# A minibinder for a Streptomyces putative restriction endonuclease domain

The binder covers an exposed β-strand of the target, along with parts of the loops nearby. This surface offers backbone groups for strand pairing, several leucine and valine side chains, and a few charges. The target is a putative restriction endonuclease domain-containing protein from Streptomyces, and the sequence shown may be just one of its domains. All structures and binding effects described here come from computation rather than measurement.

Target sequence: MPPQRDTHWEITFDILEQLRTTYERRQLKTDVRIDLPGHLNGFASDVVALSPDAIKGEDGRWRYQDIEFVAEVISKATAANDYGVKKAVYATAGVPVYLIVDPYTGTWHLHTLPKEDEYRSVLSLDFGTPVDLTSTVVGLTLATDAFPRD

Starting design, 70 residues: RRRRPEAYAVVEDGFFTLRRADGSALLRLATDSLSEEEVRALAAQTLSPEQLEAFNPVLDRFFDEEAAAQ

This is the structural model for those sequences.
Amino acid sequence: MPPQRDTHWEITFDILEQLRTTYERRQLKTDVRIDLPGHLNGFASDVVALSPDAIKGEDGRWRYQDIEFVAEVISKATAANDYGVKKAVYATAGVPVYLIVDPYTGTWHLHTLPKEDEYRSVLSLDFGTPVDLTSTVVGLTLATDAFPRD
Amino acid sequence: RRRRPEAYAVVEDGFFTLRRADGSALLRLATDSLSEEEVRALAAQTLSPEQLEAFNPVLDRFFDEEAAAQ
């Protein structure tokens, strides 16, 4: 049986490692469920960066108001949700920075300026071009040249 | 020799949109969410000189028409 590449995890982990230059470990989450407006038992987010002031609510769960950054790495099973329903939910929640990373097309899509259920700015570029977040609350640049493609 | 992608800009559906030659959107930015100064700063920070050359005339026309309508 040929070895299998876990492109999804490799990208997820790479993003987490880069975020560590600005975020403490306790601020970073992977595969985490956070209740979002209108979505009890919501979906799991691949990468979440929380405010340094983030606290758990009385239910023991992180609050969507404390989210500074979300990244979703596309898989075949989840692509329609990441580009559609999840995007609208993150915008409604006021998530200031939402990054979709698509290893099938070799592109990333940076969504900022949330208003109501949409993002008012979308930048879509190829892997190899860094994601410039220096003007956002995240405050760093993510390299994408090492992201594997499917 | 090799064909280089060209970018072109348009205002559509309430967005400044910069597209690649194949029609895919590279940048979409709502026309009413940022001031002219903010739009130009974002574009200058984000786009290559070639992309700016395509984008700036659309910004110029839009904001000139907006000012004239005041």

Residues numbered above 100 belong to the target, and the rest to the binder. At the start, the binder's third strand pairs with the target's strand through backbone hydrogen bonds from Leu26 to Ser124, Arg28 to Val122 and Ala30 to Arg120. Neighbouring loops, the second strand and the second helix add side-chain contacts. Each trial is made on, and compared with, the best design so far, called the working design.

## 1. Position 20

Changing Arg20 to Phe gives a far poorer predicted binder. Arg20 sits in a binder loop and hydrogen-bonds to the backbone of the target's Ser124. With Phe, the complex cannot be modelled with confidence. An aromatic ring has no hydrogen-bond donor to offer, so the loss of that bond is a plausible cause.

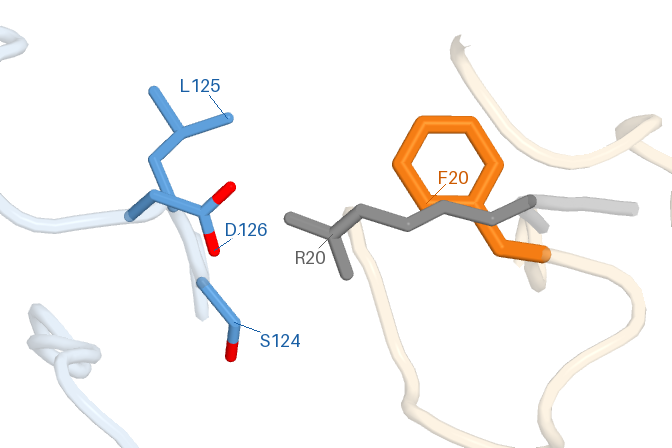
Arg20 to Phe near the target's Ser124, Leu125 and Asp126, with the old side chain gray, the new one orange and target residues blue. Each close-up shows one of several predicted models, with close polar atoms joined by dashes; the discussion ignores those that don't recur across predictions.

## 2. Position 30

With Ala30 changed to Glu, predicted binding is much weaker. Ala30, on the third strand, both pairs with the backbone of the target's Arg120 and packs against that residue. The variant finds no reliable placement on the target. Glu might seem a natural partner for Arg120, but the target's Glu118 is also close, and repulsion between the acids may outweigh any attraction.

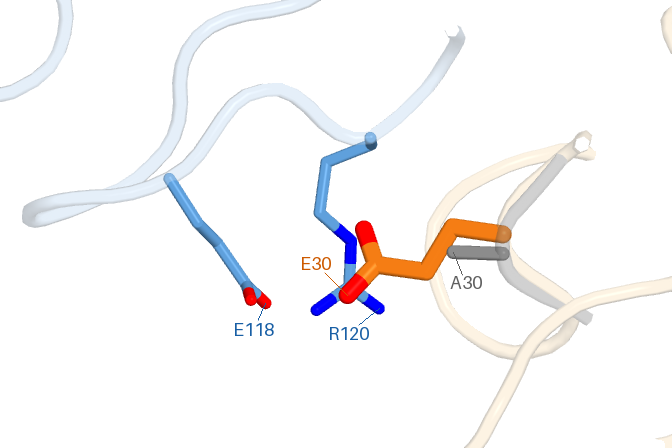
Ala30 to Glu, laid onto the earlier design's pose, beside the target's Glu118 and Arg120.

## 3. Position 26

Leu26 to Ser comes out behind in the prediction. This third-strand residue keeps its backbone bond to the target's Ser124 but no longer rests against Leu125. Elsewhere, the binder's Arg20 loses its bond to Ser124, while Phe15 and Asp32 lose their packing and salt bridge, respectively, with the target's Arg120. A small polar side chain here may support the paired strand less well than an aliphatic one.

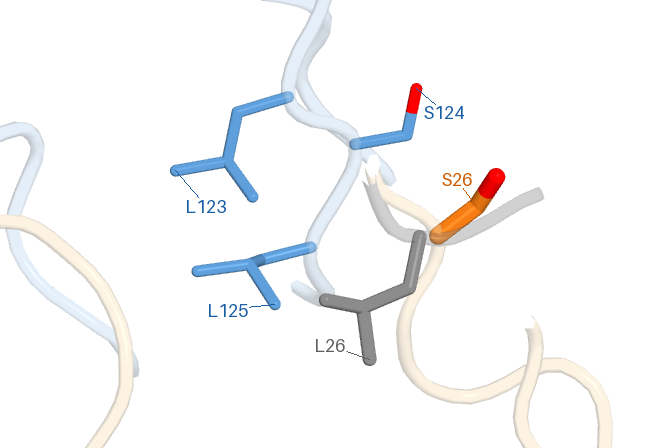
Leu26 to Ser, with the target's Leu123, Ser124 and Leu125.

## 4. Position 42

Leu42 to Trp reduces predicted binding. From the binder's second helix, Leu42 only grazes the target's Ser121. The larger Trp lies against Leu123, but the binder's Phe15 comes away from the target's Arg120. The bulky ring may gain its contact at the cost of the surrounding fit.

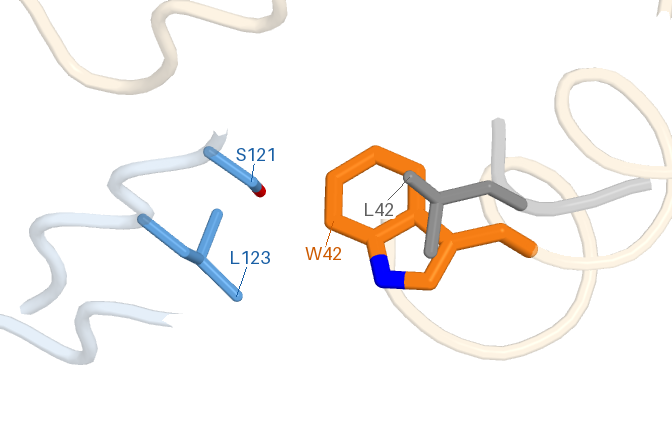
Leu42 to Trp, with the target's Ser121 and Leu123.

## 5. Positions 27, 30 and 34

When Leu27 changes to Met, Ala30 to Ile and Leu34 to Met, the modelled interface deteriorates sharply. In the working design, Leu27 on the third strand meets the target's Leu123, Ala30 pairs with Arg120, and Leu34 in the following loop covers Leu113. No dependable binding arrangement emerges for the variant. All three positions stay hydrophobic, so shape may be the problem, though no single change can be blamed.

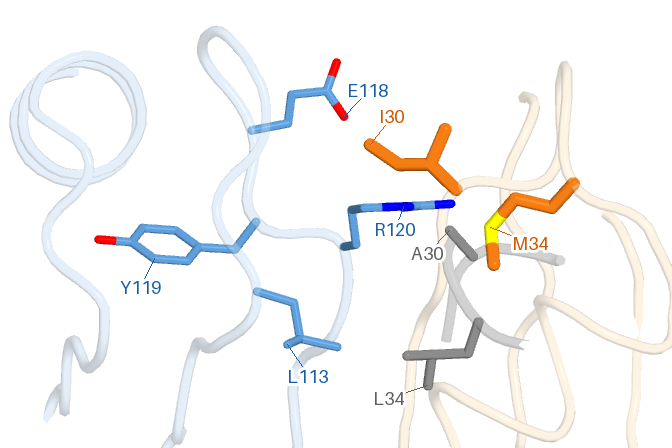
Ala30 to Ile and Leu34 to Met, with the target's Leu113, Glu118, Tyr119 and Arg120.

## 6. Position 26

Changing Leu26 to Tyr makes a poorer predicted binder. The backbone bond to the target's Ser124 survives, but the ring does not take over the contact with Leu125, and the binder's Gln45 loses its hydrogen bond to the target's Ser135. Since both Ser and Tyr fall behind, adding bulk does not appear to be enough at this position.

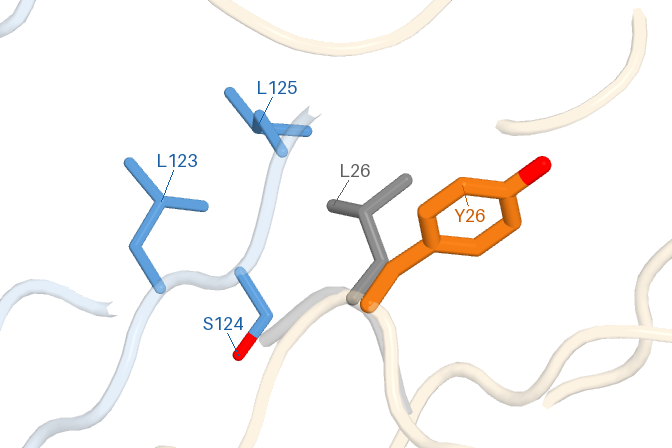
Leu26 to Tyr, with the target's Leu123, Ser124 and Leu125.

## 7. Position 26

Predicted binding is weaker with Leu26 changed to Thr. The pattern repeats that of Ser: pairing with the target's Ser124 holds, the Leu125 contact goes, and the binder's Phe15, Arg20 and Asp32 lose their target contacts. Thr is β-branched, a shape that generally suits strands, but its small size or its hydroxyl may count against it here.

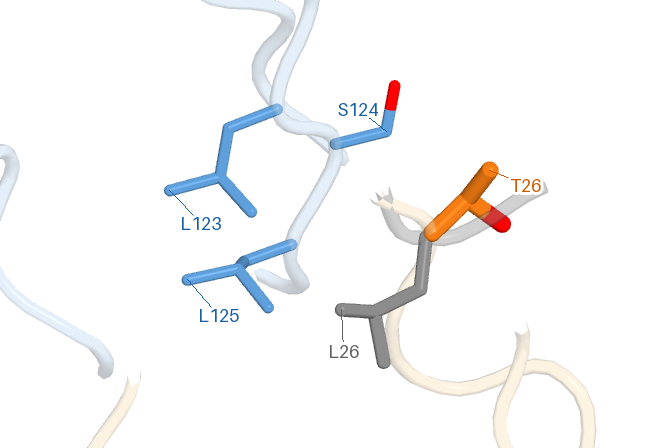
Leu26 to Thr, with the target's Leu123, Ser124 and Leu125.

## 8. Positions 20, 26 and 29

The combination of Arg20 to Phe, Leu26 to Val and Leu29 to Met comes out far behind in the prediction. The original residues contact the target's Ser124, Leu125 and, through Leu29 on the third strand, Ser121. The variant's position on the target is uncertain. Phe20 alone produces a similar result in trial 1, so little can be learned about Val26 or Met29.

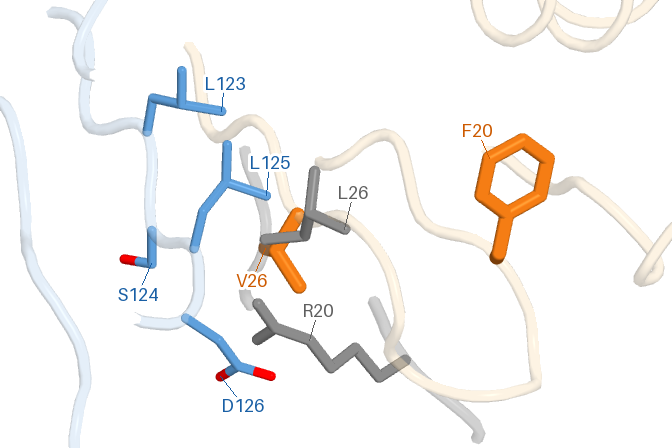
Leu26 to Val and Arg20 to Phe, with the target's Leu123, Ser124, Leu125 and Asp126.

## 9. Positions 29, 45 and 46

Changing Leu29 to Gln, Gln45 to Tyr and Thr46 to Phe greatly reduces predicted binding. Beforehand, Leu29 lies against the target's Ser121, while on the second helix Gln45 bonds to Ser135 and Thr46 touches Leu123. Afterwards there is no trustworthy model of the complex. A polar group at 29 or crowding at 46 could be responsible, but the three effects cannot be separated.

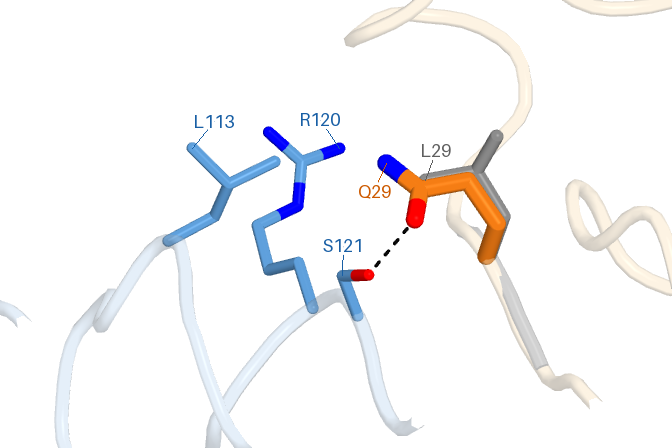
Leu29 to Gln, with the target's Leu113, Arg120 and Ser121.

## 10. Position 26

Leu26 to Ile comes out ahead in the prediction. Ile keeps the backbone bond to the target's Ser124 and, like Ser, Tyr and Thr, gives up the contact with Leu125, so the contacts do not explain the gain. Ile is both fully aliphatic and β-branched, which may steady the pairing strand. The working design now carries Ile26.

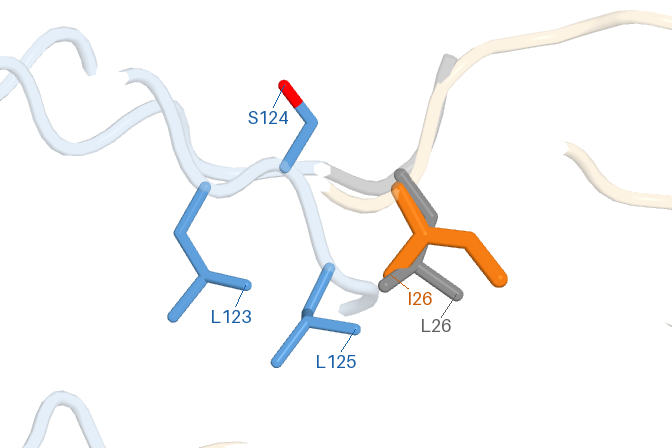
Leu26 to Ile, with the target's Leu123, Ser124 and Leu125.

## 11. Positions 27, 28 and 33

With Leu27 changed to Ile, Arg28 to Lys and Ser33 to Thr, predicted binding is far weaker. Ile27 still meets the target's Leu123 and Lys28 still pairs with Val122, but Thr33, in the loop after the third strand, does not hold the contact Ser made with Arg120. The binder also loses the Asp32 salt bridge to Arg120, the Leu34 contact with Leu113 and the Gln45 bond to Thr134. These conservative changes together seem to loosen the loop, although which one matters is unresolved.

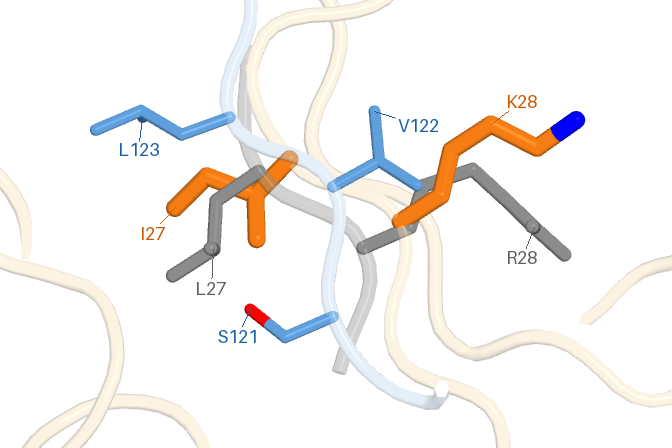
Arg28 to Lys and Leu27 to Ile, with the target's Ser121, Val122 and Leu123.

## 12. Positions 27, 34 and 45

The modelled interface deteriorates when Leu27 changes to Met, Leu34 to Met and Gln45 to Asn. The methionines preserve the contacts with the target's Leu123 and Leu113. In the working design Gln45 hydrogen-bonds to the target's Asp132, Thr134 and Ser135, whereas the shorter Asn holds none of them. Lost reach is one possible explanation, but the methionines may contribute too. The milder decline than in trial 5 hints that Ile30 adds to the damage there.

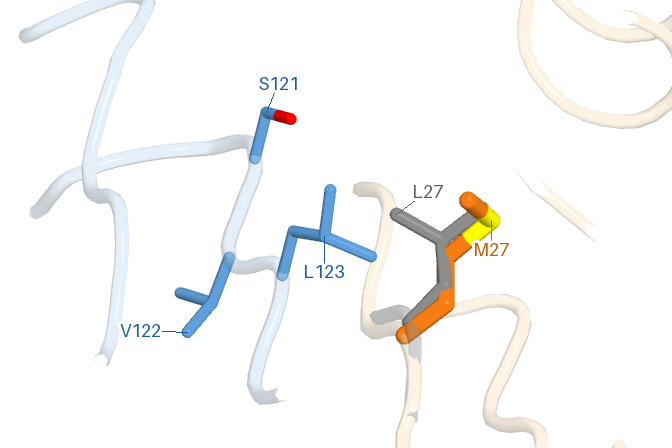
Leu27 to Met, with the target's Ser121, Val122 and Leu123.

## 13. Position 28

Changing Arg28 to Asp gives a better predicted binder. Asp keeps the backbone pairing with the target's Val122 and also packs against it. The following loop adjusts: Ser33 gains a backbone hydrogen bond to the target's Arg120, and Leu34 moves from Leu113 to Arg120. The Asp32 salt bridge with Arg120 and the Gln45 bond to Thr134 are lost. Removing a long, positive side chain near Arg120 may let the strands settle together more comfortably. Asp28 joins Ile26 in the working design.

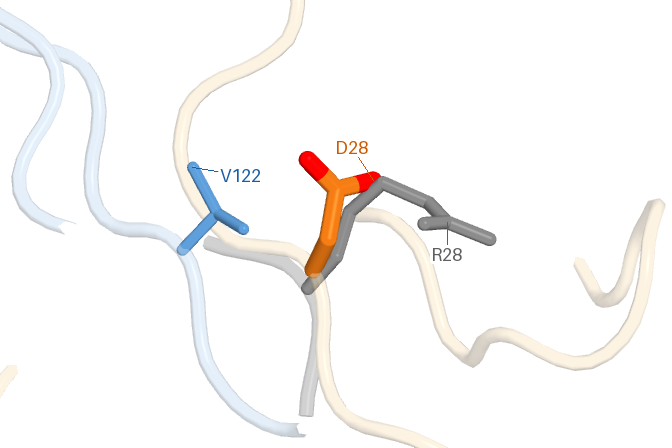
Arg28 to Asp, with the target's Val122.

## 14. Position 20

Arg20 to Leu leaves predicted binding greatly reduced. The hydrogen bond to the backbone of the target's Ser124 disappears, and Leu makes no lasting target contact in its place. Aromatic and aliphatic replacements both fare badly, which supports the inference that this position needs a long hydrogen-bond donor.

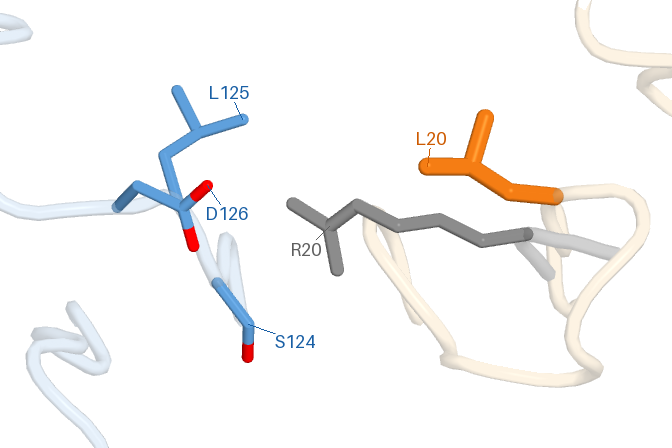
Arg20 to Leu, with the target's Ser124, Leu125 and Asp126.

## 15. Position 25

With Ala25 changed to Pro, predicted binding is essentially unchanged. This loop residue, just before the third strand, only brushes the target's Ser124 in either form. The loop apparently accommodates the rigid ring without benefiting from it, and the working design keeps Ala25.

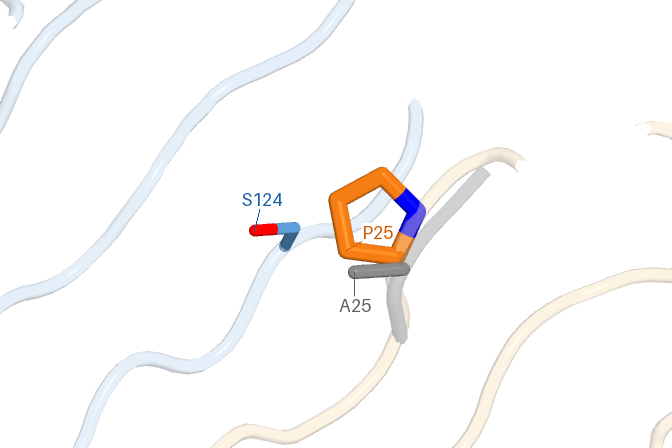
Ala25 to Pro, with the target's Ser124.

## 16. Positions 5, 28 and 45

When Pro5 changes to Glu, Asp28 to Gln and Gln45 to Tyr, the modelled interface improves. Position 5, in the first helix, stays out of regular contact with the target. Gln28 retains the backbone bond to the target's Val122 but not the extra packing. Gln45 has no stable target contact by this stage, whereas Tyr45 both hydrogen-bonds to and lies against the target's Asp132.

A phenol can donate a hydrogen bond while its ring covers nearby atoms, making Tyr45 a plausible contributor. It is never tested alone, however, and it also appears in the much poorer predicted binder of trial 9. All three changes enter the working design.

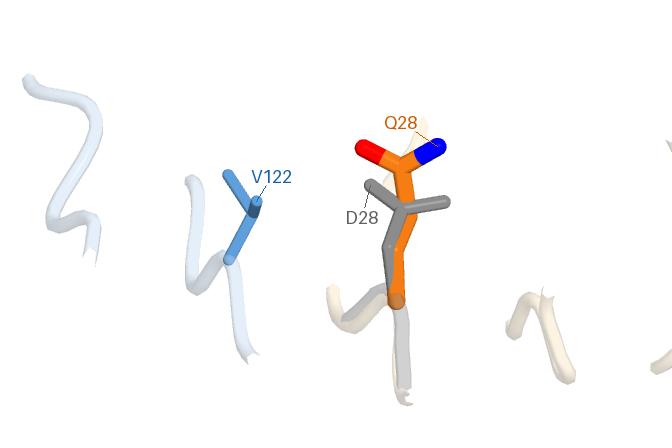
Asp28 to Gln, with the target's Val122.

## 17. Positions 25, 30 and 46

Changing Ala25 to Pro, Ala30 to Arg and Thr46 to His comes out about level in the prediction. Pro25 again only skims the target's Ser124, and His46 meets Leu123 as Thr does. Arg30 keeps the pairing and packing with the target's Arg120 and adds packing and a salt bridge with Glu118. This fits the idea that Glu118 disfavors an acid at position 30, but the new contacts bring no net gain in this combination. The working design stays as it is.

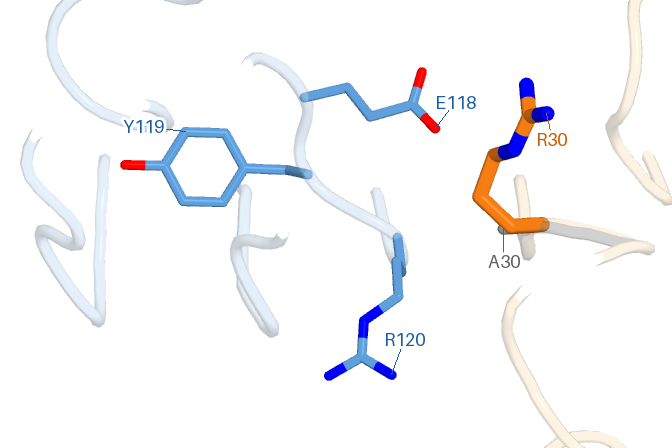
Ala30 to Arg, with the target's Glu118, Tyr119 and Arg120.

## The final design

The best design overall comes from trial 16 and is a far better predicted binder than the start, with a confidently modelled interface. Its differences from the start are Pro5 to Glu, Leu26 to Ile, Arg28 to Gln and Gln45 to Tyr.

Final sequence: RRRREEAYAVVEDGFFTLRRADGSAILQLATDSLSEEEVRALAAYTLSPEQLEAFNPVLDRFFDEEAAAQ

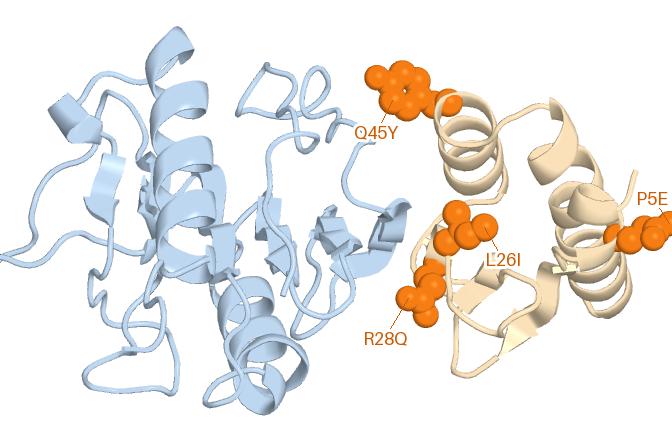
The final complex, with the target pale blue, the binder pale orange and side chains that differ from the start as orange spheres.

## What this target wants from a binder

The predictions favor a strand whose positions 26, 28 and 30 pair with the backbone of the target's Ser124, Val122 and Arg120. Ile does best at 26, where Ser, Thr and Tyr all trail Leu. At 28, Asp does better than Arg, and Gln serves in the best combination. Ala suits 30, and Arg is tolerated there alongside other changes, but Glu is one to avoid.

Around that strand, the predictions favor keeping Arg20 for its bond to the target's Ser124 backbone, and avoiding hydrophobic replacements. The best model keeps Leu27 and Thr46 against the target's Leu123, Leu29 against Ser121, Ser33 against Lys115 and Arg120, and Leu34 against Arg120, though none of these is tested alone. On the second helix, Leu42 meets the target's Leu113 and is preferred to the bulkier Trp, while Tyr45 is a promising partner for Asp132.